# Shaping a minibinder against Spherulin-4

The target is Spherulin-4 from Hamadaea, or possibly one domain of it: MGRHLTIYAHPVAGPVNAGVPLGYLDLAFGSRPVESVKAELDEWGAQAVGGLFFDQVPTSPFSIGPVAMAVRAARRLGFDTILLNPGRPTDSLYRGLGAIICTFEGDWIDYQAGTEDGVRPGDGHVVHGVPGERMEQCLELMRGRGAAWGVATSAGCLAPALATA

Our starting binder has 74 residues: HLVLWPFLPLASLSEDETDRFLKRILELILLLLLSDGDDDDEEVLQPFQAIEEFERGKKNNQRYFRFGRQPDER

Predicted starting complex, target first:
């Protein structure tokens, strides 16, 4: 699985070199057994990472239970920085979790061409395929669009091991 | 008889009104859950699962599936 994958995320107001390593955890849209999610969280609790990045987060209010459990369990392990990646806006109930919601996910070309639909203060943006010389430009664009956290990577996707396996 | 939810006004609501009501219950559960940390994680999930199963049963003509949540996520 992707349990040892680290995602570097940037508080967008900070300097470019202030990336924070986050432990990656796939929620599979809430379909995973509780004990599997908890076991991976416990493994991350033993690692020197600055927070967690939950991928494949659902958007429906009626699917929030597994996400709420995961966020709660992560905080009890001492993780205060938590990013939730649905890749698009969620139901407003998810705002009550107090985590960062990644309301955009796409490649650098699409990000440059896109609008700010659905972005709110405190949102995260996930942009892949960013050339190394454009990382600062990407973070500046995230800042101009009001994101609070950014994931900018030169890789073609966040979790290629899950996609290629 | 199985639809004798103690909330008889719920049974008379439209699907949209029922969904709004359930979302407000979820909001209250969420606030309580995140402010109190002593419960087991499986106990934490039980009220969310109950509401999700109720909402699914209402949309799916009350059919019961052991794994019936997954299609709504995908």
């Amino acid at each position: 699985m992707g349990r040892h994958l680290t995602i570097y995320a940037h508080p967008v107001a900070g300097p470019v070199n202030a990336g924070v390593p986050l432990g990656y955890l796939d929620l599979a849209f809430g379909s995973r057994p509780v004990e599997s999610v908890k076991a991976e969280l416990d493994e991350w609790g033993a690692q020197a990472v600055g927070g967690l990045f939950f991928d494949q987060v659902p958007t429906s209010p009626f699917s929030i239970g597994p996400v709420a459990m995961a966020v709660r369990a992560a905080r009890r392990l001492g993780f205060d920085t938590i990013l939730l990646n649905p890749g698009r806006p969620t139901d407003s109930l998810y705002r009550g979790l107090g985590a960062i919601i990644c309301t955009f996910e796409g490649d650098w070309i699409d990000y440059q061409a896109g609008t700010e639909d659905g972005v709110r203060p405190g949102d995260g943006h996930v942009v892949h395929g960013v050339p190394g010389e454009r990382m600062e430009q990407c973070l500046e664009l995230m800042r101009g669009r009001g994101a609070a956290w950014g994931v900018a990577t030169s890789a073609g996707c966040l979790a290629p091991a899950l996609a290629t396996a | 008889h199985l639809v004798l939810w103690p909330f008889l006004p719920l049974a008379s609501l439209s699907e949209d009104e029922t969904d709004r009501f359930l979302k407000r219950i979820l909001e209250l559960i969420l606030l309580l859950l995140l402010s109190d940390g002593d419960d087991d994680d499986e106990e934490v999930l039980q009220p969310f699962q109950a509401i999700e199963e109720f909402e699914r049963g209402k949309k799916n003509n009350q059919r019961y599936f052991r794994f019936g949540r997954q299609p709504d996520e995908r």

Let's look at the site. The target offers a mostly hydrophobic surface, with Phe62 on a loop, a helical stretch from Ile64 to Met69, and a patch formed by Leu93, Gly96 and Leu97. Its charged residues include Lys38, Arg72, Arg76 and Asp91. The binder lays helix 1 across the Leu93 patch and helix 2 against Gly65, while the acidic loop between them runs past the two arginines.

Everything you'll meet here, structures and effects on binding alike, is a computational prediction, and none of it is measured. Each design is made from the best design so far and compared with it, and its changes are carried forward only if it comes out ahead.

## Helix 1 and the binder's tail

We begin with Leu30Ala, in helix 1, where the leucine rests on the target's Leu93, Gly96 and Leu97. The result is a large predicted loss, and the binder can no longer be placed with confidence. Alanine probably cannot reach far enough to cover this hydrophobic patch.

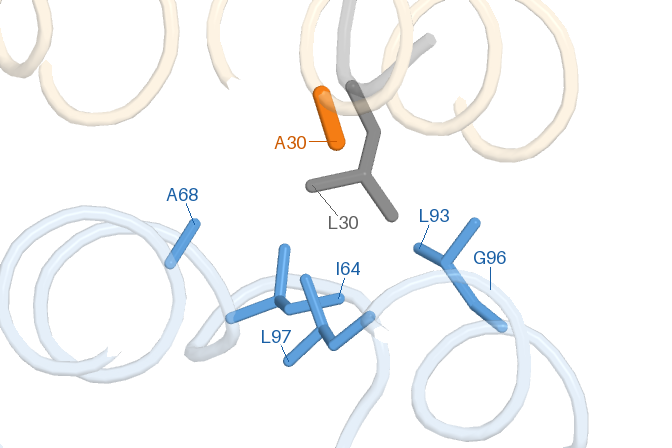
Leu30Ala, with the old side chain in gray, the new one in orange, and target residues including Leu93, Gly96 and Leu97 in blue. Throughout, dashed lines are the polar contacts of just the one model drawn; the description keeps to bonds found in a majority of the models.

Next is Lys23Arg/Leu26Tyr/Asp40Gln. Lys23 touches the target's Pro61 and forms a salt bridge with its Asp91, Leu26 lies against its Phe62 and Leu93, and Asp40, in the loop, grazes its Lys38. This design comes out far behind in the prediction, with no reliable binding geometry. Tyrosine may be too bulky at 26, but we cannot separate the three changes.

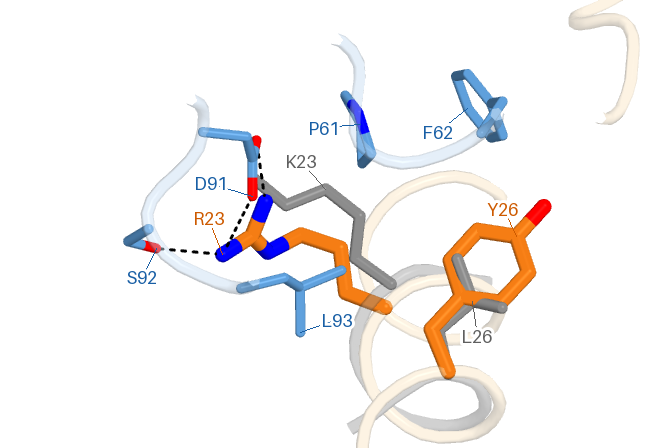
Leu26Tyr and Lys23Arg beside the target's Pro61, Phe62, Asp91 and Leu93.

Glu73Met takes us to the binder's tail, where the glutamate only brushes the target's Phe29 and Pro58. The prediction is about level. Methionine finds no lasting contact, suggesting that this position contributes little.

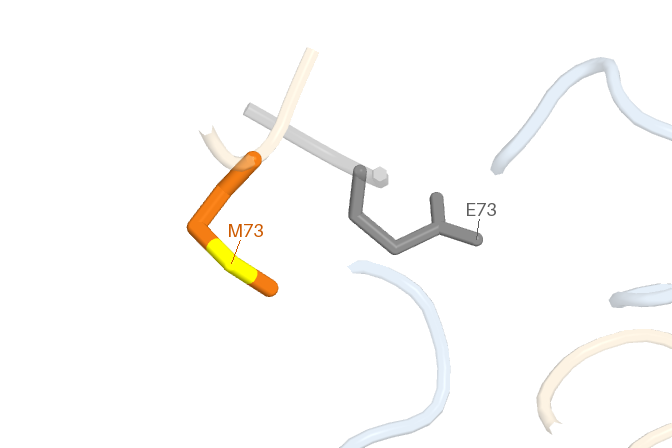
Glu73Met, with the old binder laid onto the new pose and no target residue near enough to draw.

Now consider Lys23Arg/Leu33Asn/Ile51Phe. Lys23 pairs with the target's Asp91, Leu33 leans on its Arg72, and Ile51, in helix 2, just reaches its Phe62. This is a much poorer predicted binder, and no convincing complex emerges. Lys23Arg has now appeared in two large losses, which makes it suspect, though neither isolates it.

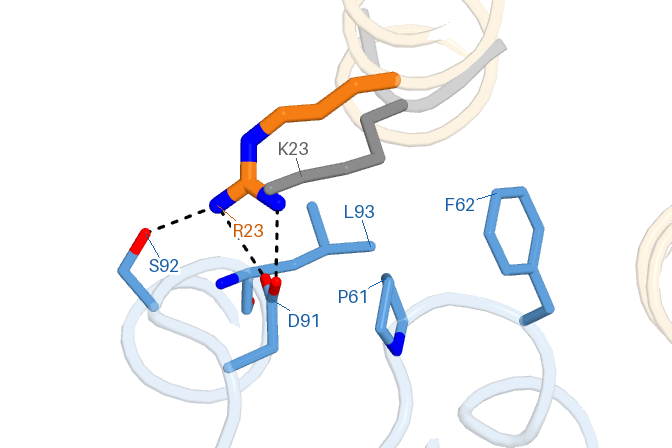
Lys23Arg among the target's Pro61, Asp91 and Ser92.

## The glutamates along the helices

Glu52Trp replaces a helix 2 residue that sits against the target's Phe62. It gives a predicted loss, and the binder's placement becomes uncertain. You might expect two aromatic rings to pair well, but perhaps tryptophan has too little room here.

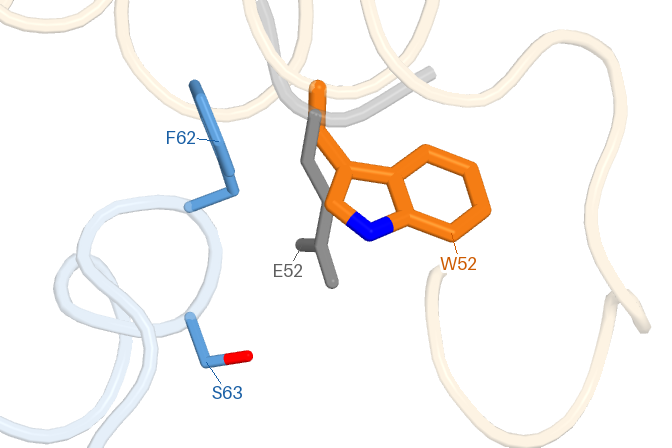
Glu52Trp next to the target's Phe62 and Ser63.

Near the start of that helix we have Glu42Ala. The glutamate touches the target's Val34 and lies close to its Glu35, a like charge. Predicted binding is essentially unchanged. Alanine keeps no regular contact, so lost packing may offset relief from repulsion, or neither may matter much.

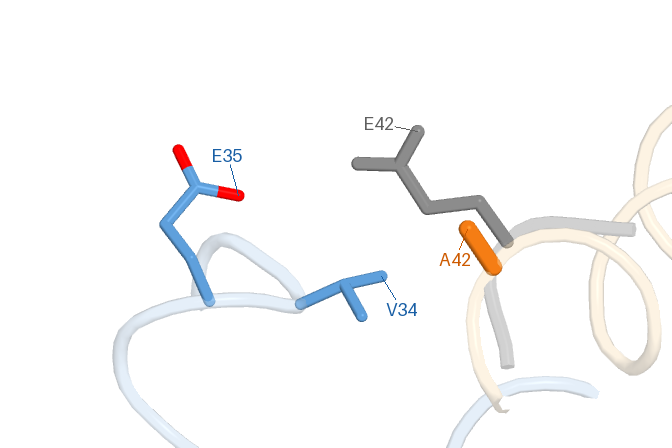
Glu42Ala with the target's Val34 and Glu35.

Glu27Gln/Glu73Gln neutralizes a helix 1 glutamate resting on the target's Leu93, along with the loosely engaged one in the tail. The design comes out even in the prediction. Gln27 still meets Leu93 and Gln73 has no stable partner, so neither charge seems necessary.

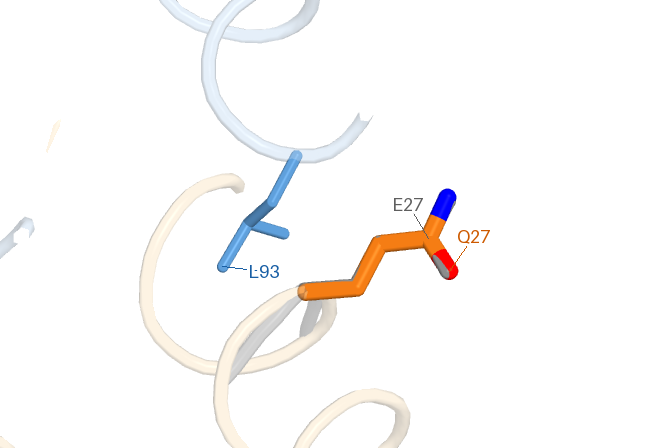
Glu27Gln beside the target's Leu93.

## The connecting loop and the helix leading into it

Asp36Asn/Gly37Asp moves a negative charge one step along the loop. Asp36 makes only glancing contact with the target's Arg72, while the Gly37 backbone hydrogen-bonds to its Arg76. Here we get a predicted gain, and both changes are carried forward.

Asn36 now makes a backbone hydrogen bond to Arg72, and Asp37 only skims the two arginines. The binder's Asp41 gains a salt bridge to Arg76, while its Asp39 loses a backbone bond there. The benefit plausibly comes from the loop resettling around these positive charges, though we can't assign it to either change.

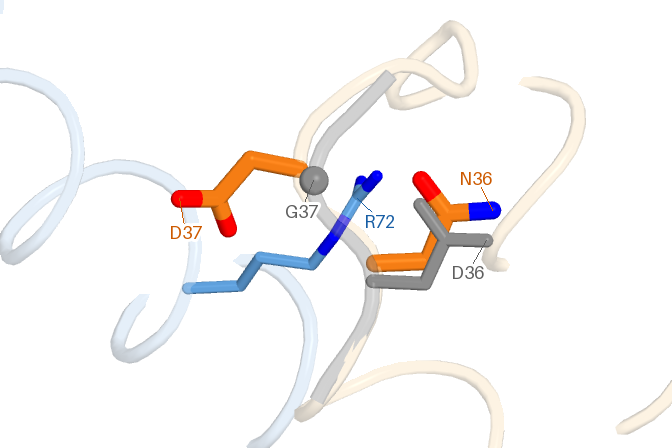
Gly37Asp and Asp36Asn near the target's Arg72.

Lys23Tyr/Leu33Tyr puts two rings on helix 1. At this point Lys23 contacts the target's Pro61, Asp91 and Ser92, and the Leu33 backbone bonds to its Arg72. The design comes out behind in the prediction. Tyr23 hydrogen-bonds to Asp91 and Ser92, and Tyr33 engages the target's Ala68 and Arg72, but the salt bridge at 23 is gone and the binder's Leu30 leaves Gly96 and Leu97. Fitting both rings at once may unseat the helix.

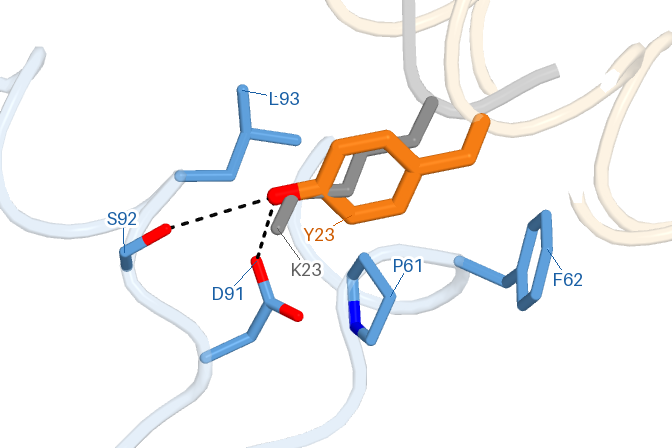
Lys23Tyr with the target's Pro61, Phe62, Asp91 and Ser92.

## The faces and flanks of both helices

Arg24Ala/Gln49Arg alters one residue in each helix, neither in regular contact with the target. There is no real predicted gain or loss. The replacements find no partners either, which probably explains it, although the binder's Lys23 stops packing against the target's Asp91.

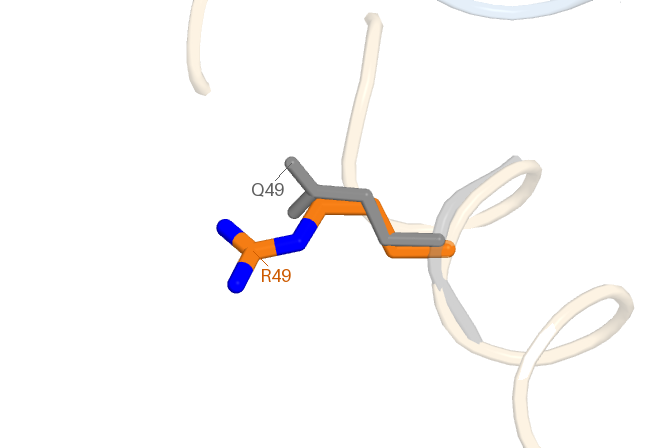
Gln49Arg, with no target residue close enough to show.

Leu26Thr/Gln49Arg combines that same arginine with a smaller residue at 26, where leucine spans the target's Pro61, Phe62 and Leu93. The prediction hardly moves. Thr26 keeps only Leu93, and some packing is lost elsewhere, but Arg49 hydrogen-bonds to the target's Gly30 backbone and the binder's Glu52 to Ser63. These polar contacts may compensate.

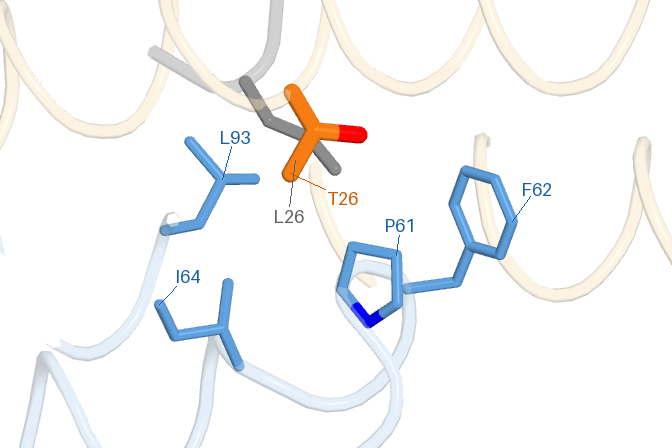
Leu26Thr among the target's Pro61, Phe62, Ile64 and Leu93.

What about Gln49Arg alone, replacing a glutamine with no consistent partner? It is about as good a predicted binder as the best design so far. The arginine merely grazes the target's Val34, apparently too little to matter.

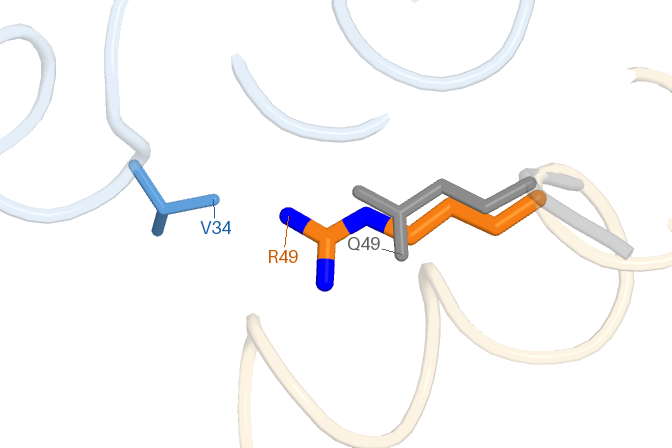
Gln49Arg near the target's Val34.

In Leu33Tyr/Leu45Val/Glu55Tyr, Leu33 starts with its backbone bond to the target's Arg72. In helix 2, Leu45 covers the target's Val34, Gly65, Pro66 and Met69, and Glu55 touches its Phe62. The prediction is roughly a tie.

The binder shifts, with Tyr33 spreading over Ala68, Met69 and Arg72, Val45 keeping only Met69, and Tyr55 staying on Phe62. New backbone bonds reach the arginines, but the binder's Asp41 loses its salt bridge to the target's Lys38, so the effects may cancel.

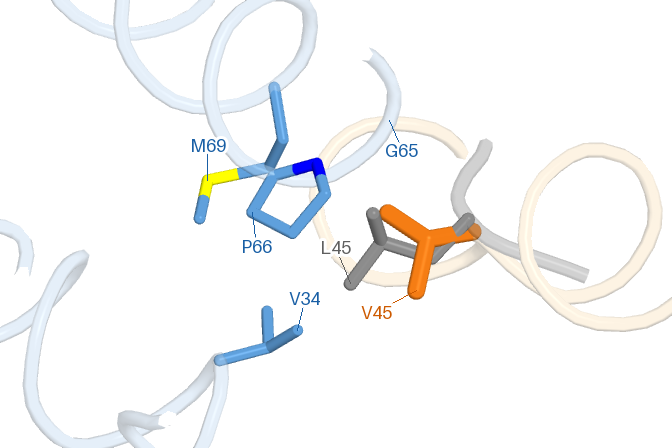
Leu45Val with the target's Val34, Gly65, Pro66 and Met69.

## From the Leu93 patch to the arginines

Now take Leu30Tyr/Asp37Glu/Glu55Leu. Leu30 covers the target's Leu93 patch, Asp37 lightly touches its arginines, and Glu55 lies on its Phe62. We see a large predicted loss, with no dependable placement of the binder. Tyrosine may overfill the space at 30, although the other changes could contribute.

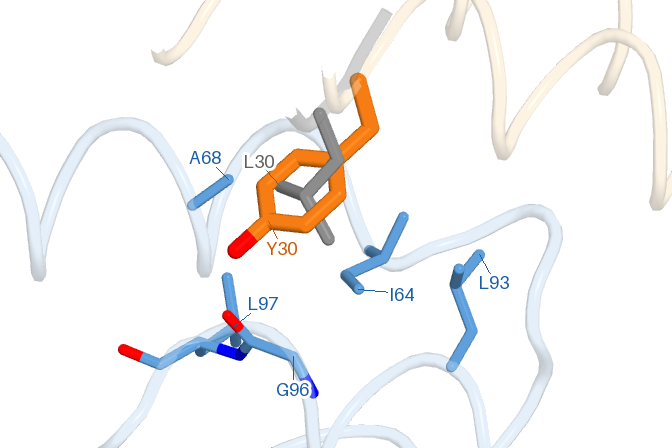
Leu30Tyr beside the target's Ile64, Ala68, Leu93, Gly96 and Leu97.

Asp39Leu removes a loop charge from a residue whose backbone bonds to the target's Arg72. This is a better predicted binder, so it becomes the best design so far. Leu39 keeps that bond without adding packing of its own. Meanwhile the binder's Asp37 gains a backbone bond to the target's Arg76 and takes over the salt bridge there from Asp41. The effect is probably indirect, with a less crowded set of negative charges letting the loop sit better.

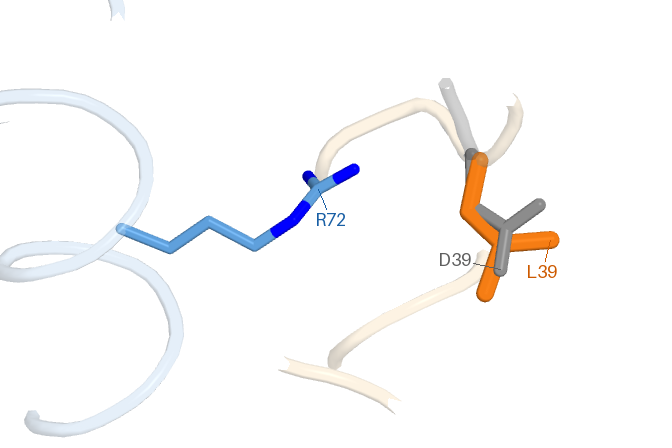
Asp39Leu next to the target's Arg72.

Leu22Tyr/Leu30Pro returns us to helix 1, where Leu22 touches the target's Phe62 and Leu30 currently meets its Ile64 and Leu93. The design falls far behind in the prediction and yields no trustworthy complex. Proline lacks the backbone hydrogen a helix needs, making it the likelier cause, but Tyr22 is not cleared.

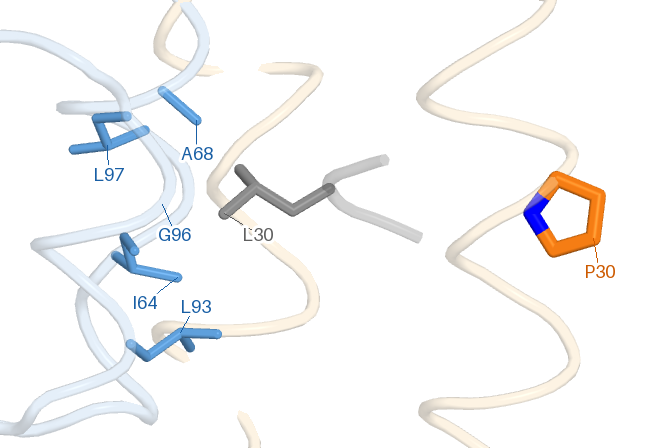
Leu30Pro, laid onto the earlier design's pose, with target residues including Ile64, Leu93 and Leu97.

## The ends of the helices

Consider Leu34Met/Gln49Arg/Glu55Tyr. Leu34, at the end of helix 1, lies against the target's Ala68 and Arg72, Gln49 has no lasting contact, and Glu55 meets the target's Phe62. This comes out ahead in the prediction, and all three changes are kept.

Met34 holds the leucine's contacts and adds the target's Val71, Arg49 brushes its Val34, and Tyr55 rests on Phe62. Methionine's longer, flexible reach is a plausible explanation, since the other changes have appeared in level designs, but it is never tested alone.

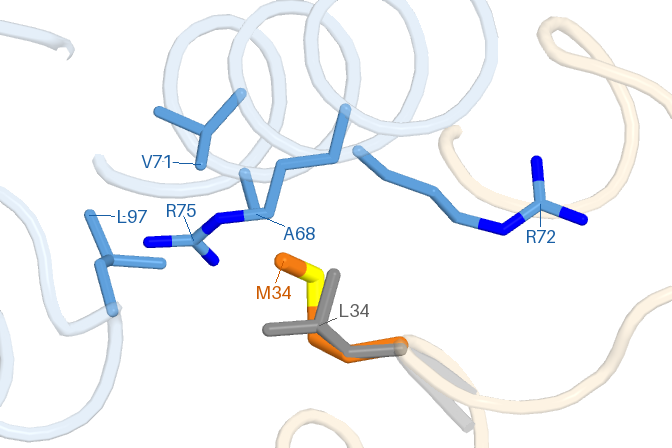
Leu34Met among the target's Ala68, Val71 and Arg72.

Lys23Tyr/Leu45Val replaces the lysine that contacts the target's Pro61, Asp91 and Ser92, and the leucine over its Gly65 and Pro66. Predicted binding stays about the same, so neither change is kept. Tyr23 retains those partners and adds Leu93, while Val45 adds Met69. The extra packing may just balance the lost salt bridge.

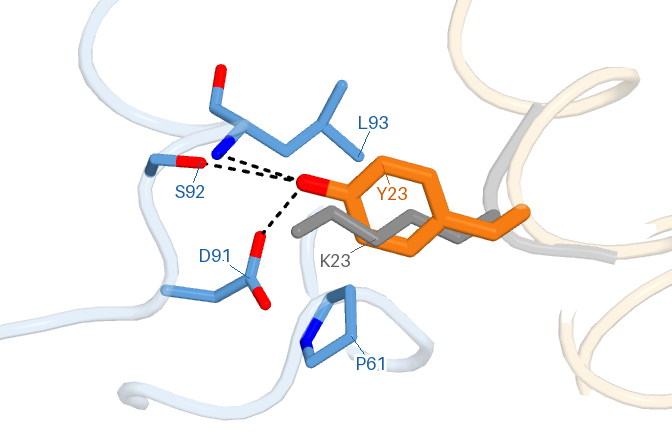
Lys23Tyr with the target's Pro61, Asp91, Ser92 and Leu93.

## The whole interface

The best design overall carries Leu34Met/Asp36Asn/Gly37Asp/Asp39Leu/Gln49Arg/Glu55Tyr. It is a far better predicted binder than the start, and its interface is modelled with confidence.

Here is its sequence: HLVLWPFLPLASLSEDETDRFLKRILELILLLLMSNDDLDDEEVLQPFRAIEEFYRGKKNNQRYFRFGRQPDER

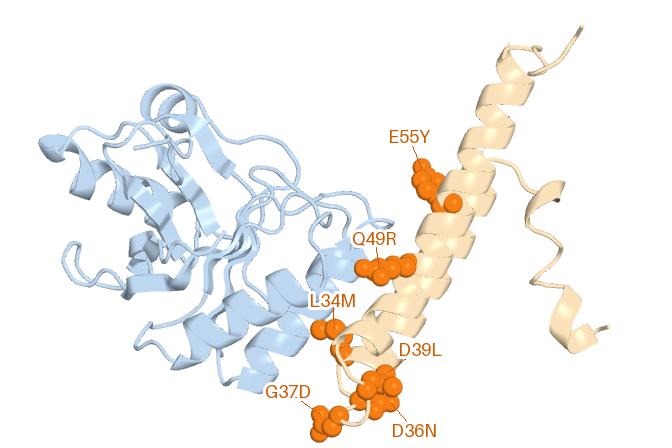
The final complex, with the target in pale blue, the binder in pale orange, and side chains that differ from the start as orange spheres.

So what does this target want? The predictions favor a hydrophobic core with leucine at binder position 30, over the target's Leu93, Gly96 and Leu97. The binder's Leu45 and Phe48 cover the area around Gly65, and its Leu22, Leu26, Glu52 and Tyr55 surround Phe62, though Phe48 is never varied. Methionine at 34 is favored, at least alongside Arg49 and Tyr55.

In the loop, the predictions favor Asn36, Asp37 and Leu39, which offer backbone hydrogen bonds to the target's Arg72 and Arg76, with Asp37 and nearby Asp41 supplying salt bridges. Where the acids sit seems to matter more than how many there are. Binder positions 24, 27, 42, 49 and 73 appear tolerant of the changes tried.

The predictions argue against alanine at 30 and tryptophan at 52. On the weaker evidence of combined changes, they also disfavor tyrosine or proline at 30, arginine at 23, and tyrosines at 23 and 33 together.